The target is a DUF961 domain-containing protein from an unclassified Blautia, possibly a single domain of it: MKASMITSRRYPLEDFFSESVFVLTDITARRHFENGTATDQIDGYTYLATNAGNYRTVQIFVPDQLPVIEPKQLAELQENGENIFVEFISATVGAYYNRRSGLIEDSIRAESVKIVNEK

The starting binder is a nanobody (VHH): EVQLVESGGGLVQPGGSLRLSCAASGGSIRRGVIGWFRQAPGKEREFVAAILNLRGSTAYADSVKGRFTISADNSKNTAYLQMNSLKPEDTAVYYCAKLRSPNRHDWGQGTLVTVSS

Here is the predicted structure of the unmutated complex.
């Protein structure tokens, strides 16, 4: 189905979040699928992250990069009550119609992600 | 784990001011994200303000911009919400929260603010 002109637009992430820093919550690999079967190829990683300025949690896909931190290391820091702060580079928000859910859903994608250290 | 205790709530006339405090113990706020939320009767808890102590940056809900100021004092391990030009619509229980990954925030018990003539 061809997207409408309205739903084909993408907007900078900063149009929705005044604070650029997110607290990293989880990292999940997106595996490449062929004929309904997951392959060994990784298309990138989806980051579950909570914005430090409004406490909203979003998923952001970053293609073609290794994870910014190993999942085991992330879990270890979380057990100790420590946060990992990240910023997403060249992040954009799009919308698409999900025929299965019947809803307009957000698609957030960034070119890369980096860990943020103190000021 | 971090315990948060709010104080400073009370009854105030429209146009008045209050300063809320969120004292933390059992852990530091130095590298934290501290937020204030509020819940009016019959409504969902809503975001008010946040401070990213790592950078000192702040963010506010549109309904309070220009009237409320969030701050933190690391030496006292305490965050503050200065509320000016209060309106009846600001009447709510105010909660502070420290953001903690993966999805568990540390919440205070709440402090009641009533704005009424």
């Amino acid at each position: 189905m061809k997207a409408s002109m309205i739903t084909s637009r993408r907007y900078p992430l900063e149009d929705f979040f005044s604070e650029s820093v997110f607290v990293l919550t989880d990292i999940t690999a997106r595996r490449h699928f062929e004929n309904g079967t997951a392959t060994d190829q990784i298309d990138g990683y989806t980051y579950l992250a909570t914005n430090a300025g409004n406490y909203r949690t979003v998923q952001i896909f970053v293609p073609d990069q290794l994870p910014v931190i190993e999942p085991k290391q992330l879990a270890e820091l979380q057990e100790n009550g420590e946060n990992i702060f990240v910023e997403f580079i060249s992040a954009t928000v799009g919308a698409y119609y999900n025929r299965r859910s019947g809803l307009i859903e957000d698609s957030i994608r960034a070119e890369s992600v980096k860990i943020v250290n103190e000021k | 784990e971090v315990q948060l205790v709010e104080s400073g709530g009370g009854l105030v006339q429209p146009g008045g001011s209050l300063r809320l405090s969120c004292a933390a113990s059992g852990g530091s706020i130095r590298r934290g994200v501290i937020g204030w939320f509020r819940q009016a009767p019959g409504k969902e808890r809503e975001f008010v303000a946040a401070i990213l102590n790592l950078r000192g940056s702040t963010a506010y809900a549109d309904s309070v911009k220009g009237r409320f100021t969030i701050s933190a004092d690391n030496s006292k391990n305490t965050a503050y919400l200065q509320m000016n030009s209060l309106k009846p619509e600001d009447t709510a229980v105010y909660y502070c929260a420290k953001l903690r990954s993966p999805n568990r925030h540390d919440w205070g018990q709440g402090t009641l603010v009533t704005v009424s003539s």

Residues are numbered sequentially along each chain, not by an antibody scheme. The site consists mainly of strands and loops. Target Tyr55 lies among binder Val33, Phe37, Ala50, Leu99 and His105, next to a nonpolar surface formed by target Val21, Val23, Ala52 and Phe85. The binder's CDR2 covers part of that surface and reaches target Glu19, Glu87 and Glu118. All structures are predictions, and effects on binding are computed from their interfaces, not measured. Each round modifies the reference, meaning the best design so far.

Round 1 makes the substitution L99F in CDR3, and computed binding goes down sharply. Binder Leu99 rests against target Val23, Thr50 and Tyr55, whereas the variant cannot be placed reliably. The larger, stiffer ring may fit poorly among its present neighbours. The starting design remains the reference.

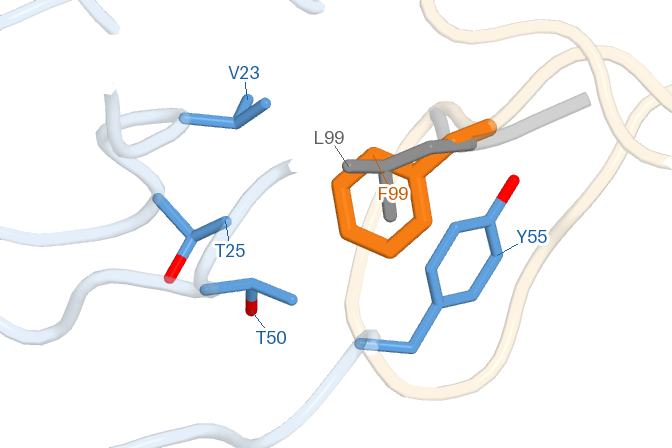
L99F is shown with target Val23, Thr25, Thr50 and Tyr55, with the old side chain gray, the new one orange and target residues blue. Only one of the repeated predictions is pictured each time, with dashes for its possible hydrogen bonds; a bond that most other predictions lack is treated as absent in the text.

Round 2 pairs L99F with V33L in CDR1. Computed binding goes up, and the pair enters the reference. Binder Leu33 keeps valine's side-chain contacts with target Ala52, Tyr55 and Phe85 and adds Val23, while binder Phe99 extends to target Thr25. Several backbone hydrogen bonds to target Tyr55 are lost. Since only V33L separates this variant from the previous one, the longer leucine probably helps seat the ring on their shared nonpolar patch. V33L alone is untested.

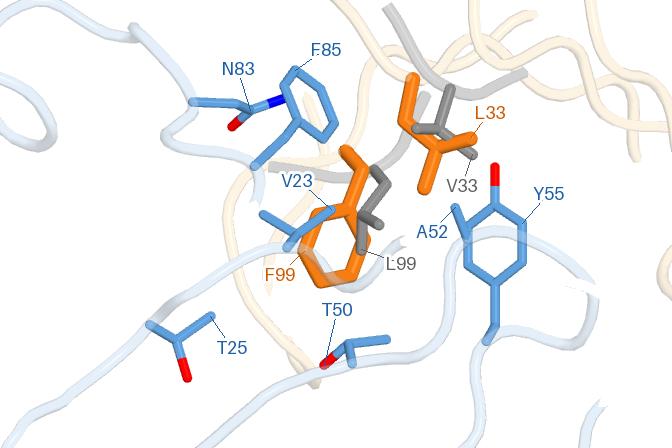
V33L and L99F are shown with target Val23, Thr25, Thr50, Ala52, Tyr55 and Phe85.

With G35D and R55Q in round 3, computed binding goes far down, and neither is kept. In the reference, binder Gly35 grazes target Tyr55, and binder Arg55 forms a salt bridge with target Glu87. The variant has no dependable pose. A carboxylate crowded beside the tyrosine or the loss of the charge pair could each be responsible.

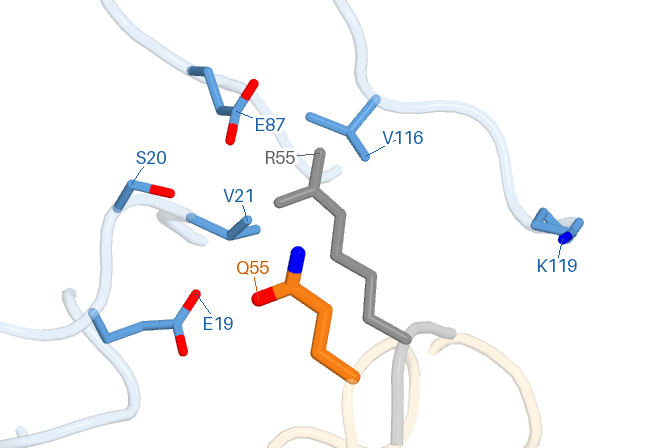
R55Q is shown with target Glu19, Val21, Glu87 and Val116.

Round 4 combines A50S with F99Q, and computed binding drops steeply. Binder Ala50 and Phe99 both present nonpolar surface to target Tyr55, and Phe99 also covers target Val23, Thr25 and Thr50. Polar replacements plausibly suit this patch less well, but the variant's placement is uncertain and the two effects cannot be separated.

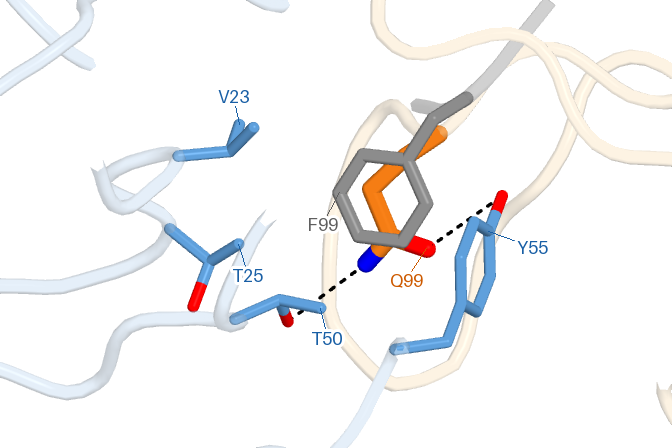
F99Q is shown with target Val23, Thr25, Thr50 and Tyr55.

In round 5, K98Y alone sends computed binding down by a large margin. Binder Lys98 donates a hydrogen bond to the backbone of target Gly81, and no trustworthy complex emerges with tyrosine. A rigid aromatic side chain probably cannot reproduce the reach and charge of the flexible amine.

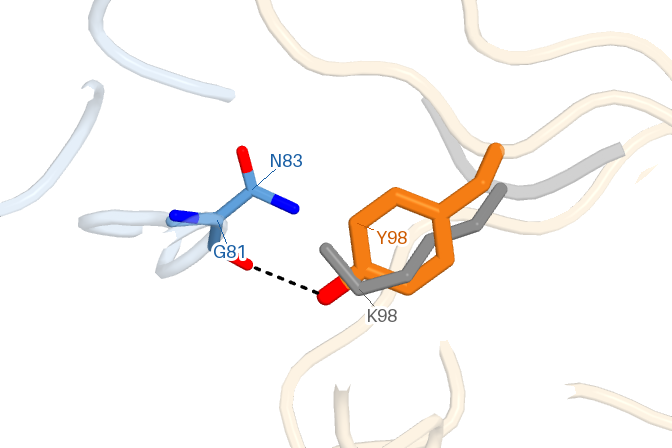
K98Y is shown with target Gly81 and Asn83.

Round 6 introduces R30W and K98Q, and computed binding again falls heavily. The substitutions remove binder Arg30, the salt-bridge partner of target Glu118, and the lysine that reaches target Gly81. The resulting pose is unreliable. Both replacements of binder Lys98 are consistent with a preference for its charged amine, although R30W confounds this round.

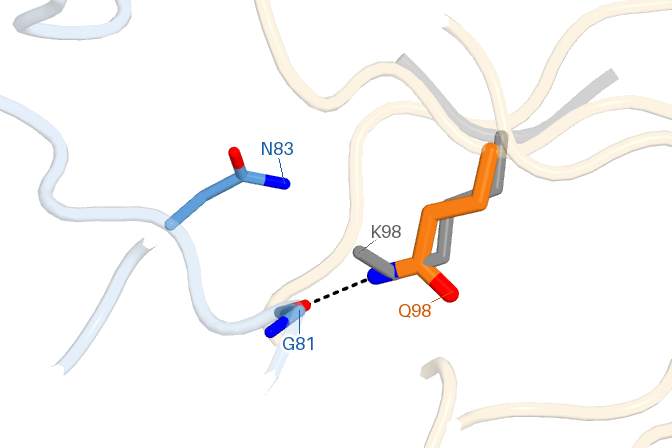
K98Q is shown with target Gly81 and Asn83.

Round 7 tests A59N in CDR2. Computed binding goes up, and the variant becomes the reference. Binder Asn59 sits against target Gly53 just as alanine does, so the local contacts do not explain the gain. Elsewhere, binder Arg30 and Arg31 settle against target Glu118 and binder Arg100 no longer rests on target Gly81, suggesting a small shift in the fit.

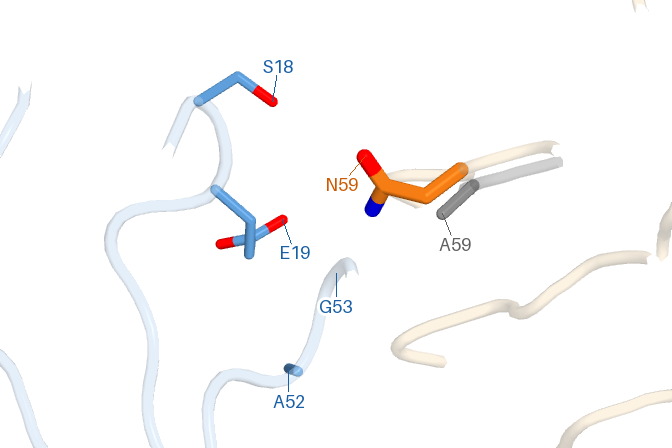
A59N is shown with target Ser18, Glu19, Ala52 and Gly53.

L52D and R104D, in round 8, take computed binding far down. Binder Leu52 occupies the nonpolar surface of target Val21, Ala52 and Phe85, while binder Arg104 has no lasting target contact. The variant cannot be positioned with confidence. Burying a carboxylate is costly, which makes L52D the likelier cause, though it is not tested alone.

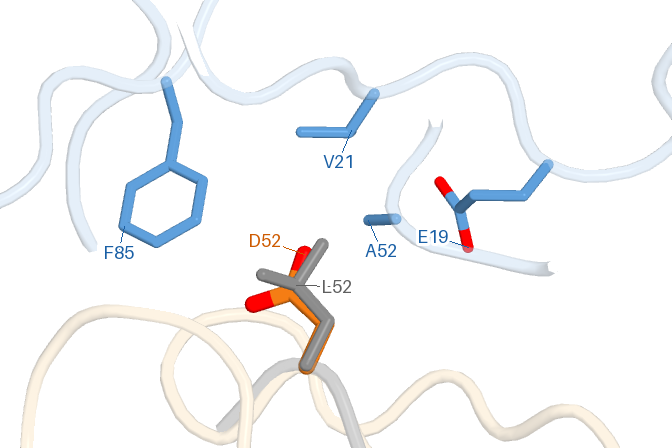
L52D is shown laid onto the earlier design's pose, with target Glu19, Val21, Ala52 and Phe85.

Round 9 makes A50P and S101K, and computed binding goes down. Binder Pro50 lacks alanine's contact with target Tyr55, and binder Lys101, like serine, only brushes target Thr25. Binder Leu52 also leaves target Val21 and Ala52, a loss that new CDR1 contacts apparently do not offset. Proline may distort the strand leading into CDR2, but its share of the effect is unknown.

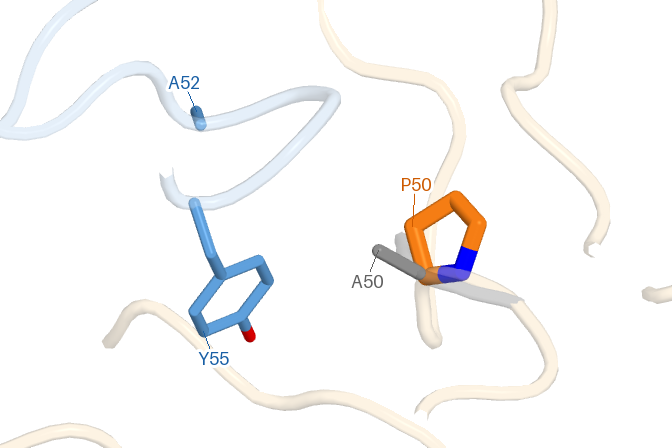
A50P is shown with target Ala52 and Tyr55.

After R31L in round 10, computed binding is about the same, so the reference keeps Arg31. Leucine lies against target Glu118 as arginine does. This suggests that the contact at binder position 31 depends little on positive charge, despite the acidic partner.

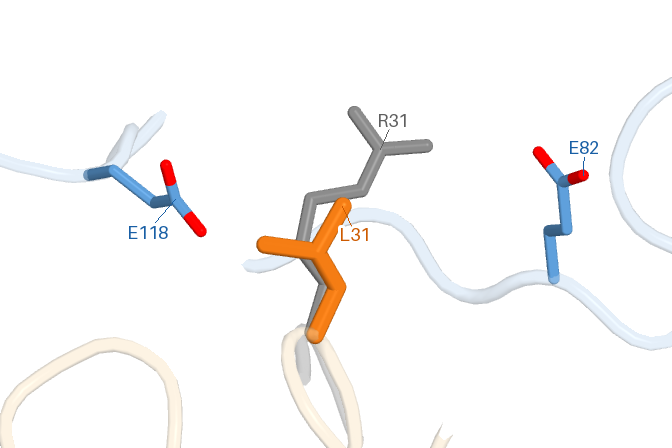
R31L is shown with target Glu82 and Glu118.

Round 11 joins R30H with R55S, and computed binding declines. Binder His30 makes a hydrogen bond to target Glu118 in place of a salt bridge. The short binder Ser55 loses both the salt bridge to target Glu87 and the contact with target Val21. Poorer charge pairing is a reasonable explanation, with neither substitution isolated.

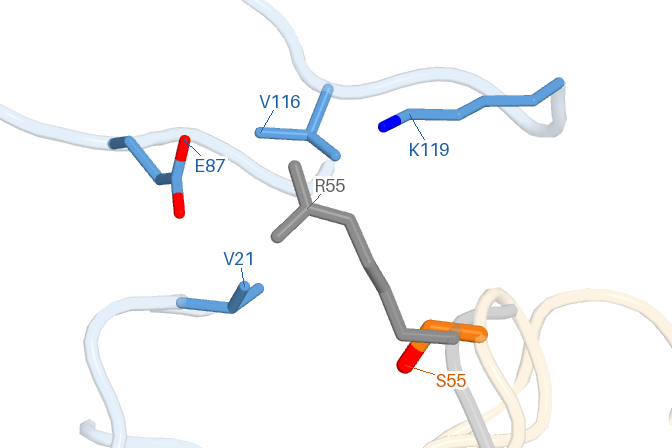
R55S is shown with target Val21, Glu87, Val116 and Lys119.

Round 12 makes G32A in CDR1, and computed binding goes up, so the substitution is carried forward. Glycine and alanine both make only glancing contact with target Phe85. Elsewhere, binder Arg55 gains contact with target Val116, and binder Arg30 lies less closely against target Glu118. These changes give no clear explanation, though alanine may help by restricting the loop's flexibility.

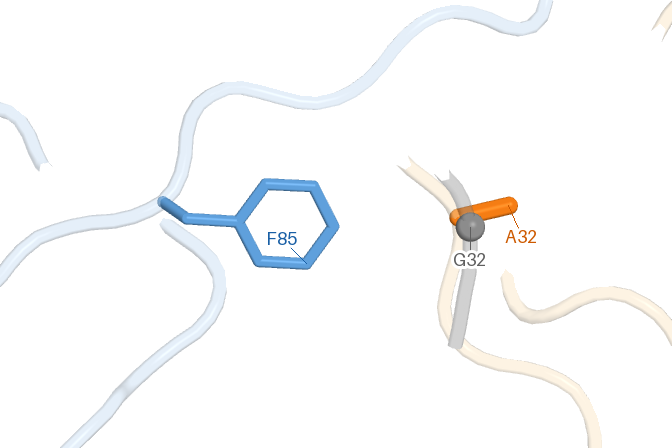
G32A is shown with target Phe85.

S57N, in round 13, leaves computed binding essentially level. Binder Asn57 preserves serine's hydrogen bond to target Glu19 and lies closer against it, with no evident benefit. Either small polar side chain seems adequate, and the reference retains Ser57.

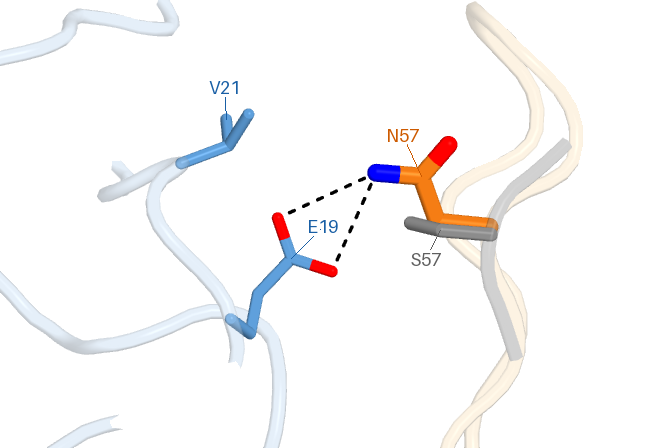
S57N is shown with target Glu19 and Val21.

Round 14 tests F99E, and computed binding goes down sharply. Binder Phe99 covers target Val23, Thr50 and Tyr55, whereas glutamate contacts only target Asn83. Nearby, binder Pro102 loses target Thr25 and Thr57. The charged side chain appears to avoid the largely nonpolar patch and to loosen the adjoining part of CDR3.

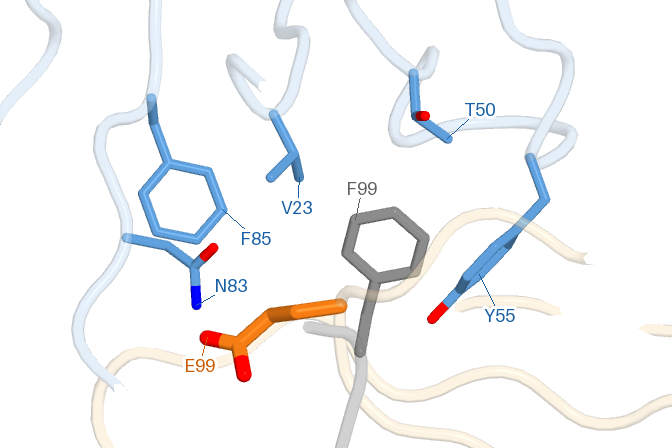
F99E is shown with target Val23, Thr50, Tyr55, Asn83 and Phe85.

With L54K and H105Y in round 15, computed binding ends far below that of the reference. Binder Leu54 lies along target Phe85, Val116, Asn117 and Glu118, and binder His105 borders target Tyr55. No reliable arrangement is found for the variant. A charge beside target Phe85 or a bulkier ring beside target Tyr55 could account for the drop.

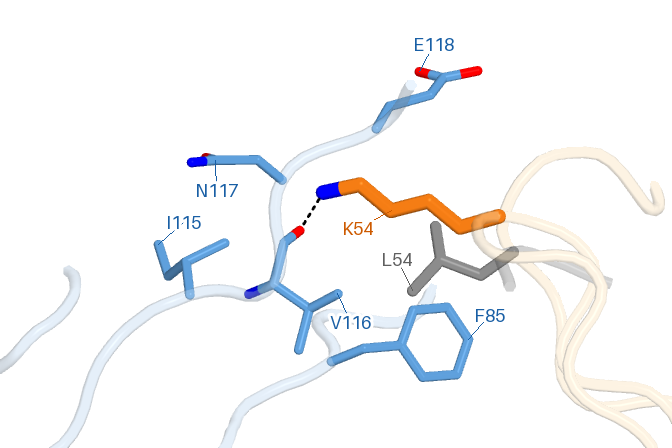
L54K is shown with target Phe85, Val116, Asn117 and Glu118.

Round 16 introduces L33Y, and computed binding goes down steeply. Binder Leu33 fits against target Ala52 and Tyr55, and with tyrosine the pose is poorly defined. Valine and leucine can both occupy this space, so the larger, hydroxyl-bearing ring probably overfills it.

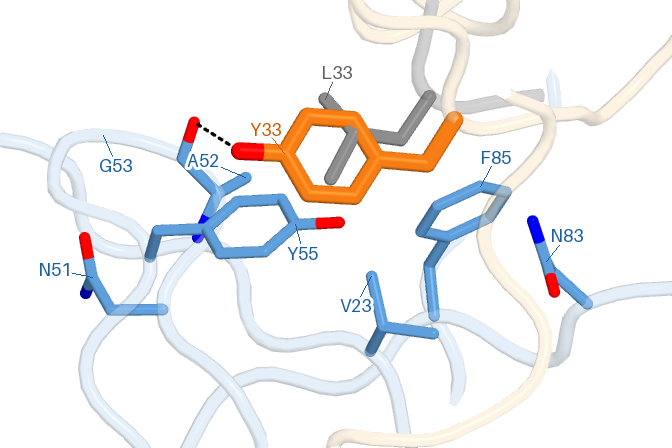
L33Y is shown with target Val23, Ala52, Tyr55, Asn83 and Phe85.

The best design overall is the reference from round 12, carrying G32A, V33L, A59N and L99F. Its computed binding is far above that of the start, and its interface is predicted with confidence.

Its sequence is: EVQLVESGGGLVQPGGSLRLSCAASGGSIRRALIGWFRQAPGKEREFVAAILNLRGSTNYADSVKGRFTISADNSKNTAYLQMNSLKPEDTAVYYCAKFRSPNRHDWGQGTLVTVSS

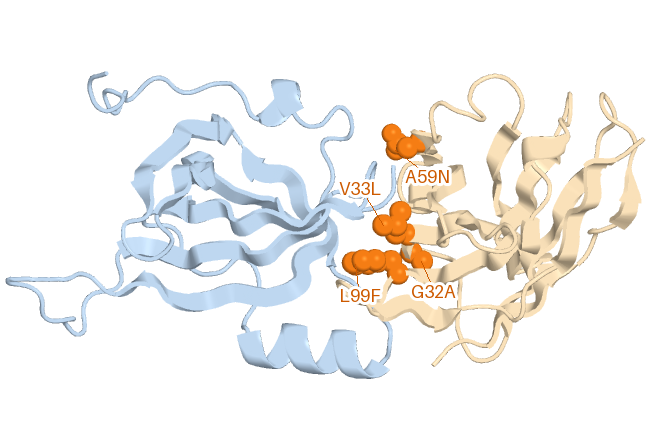
The whole final complex is shown with the target pale blue, the binder pale orange and side chains that differ from the start as orange spheres.

The predictions favor a binder that surrounds target Tyr55 with closely fitted, mostly nonpolar side chains, here Leu33, Phe37, Phe47, Ala50, Phe99 and His105. Binder Phe99 is favored with leucine at position 33, but not with valine. Binder Leu52 and Leu54 extend the nonpolar cover over target Val21, Ala52, Phe85 and Val116.

Around this core, the favored binder keeps Arg30 and Arg55 for salt bridges to target Glu118 and Glu87, Lys98 for the backbone of target Gly81, and a small polar residue at position 57 for target Glu19. Binder Ala32 and Asn59 improve predicted binding for reasons the contacts leave open, and position 31 accepts arginine or leucine.

The predictions disfavor glutamate at binder position 99 and tyrosine at 33 or 98. Less certainly, because the evidence comes from paired substitutions, they argue against polar or charged replacements at binder positions 35, 50, 52 and 54, glutamine at 99, proline at 50, tyrosine at 105, and removal of the salt-bridging arginines.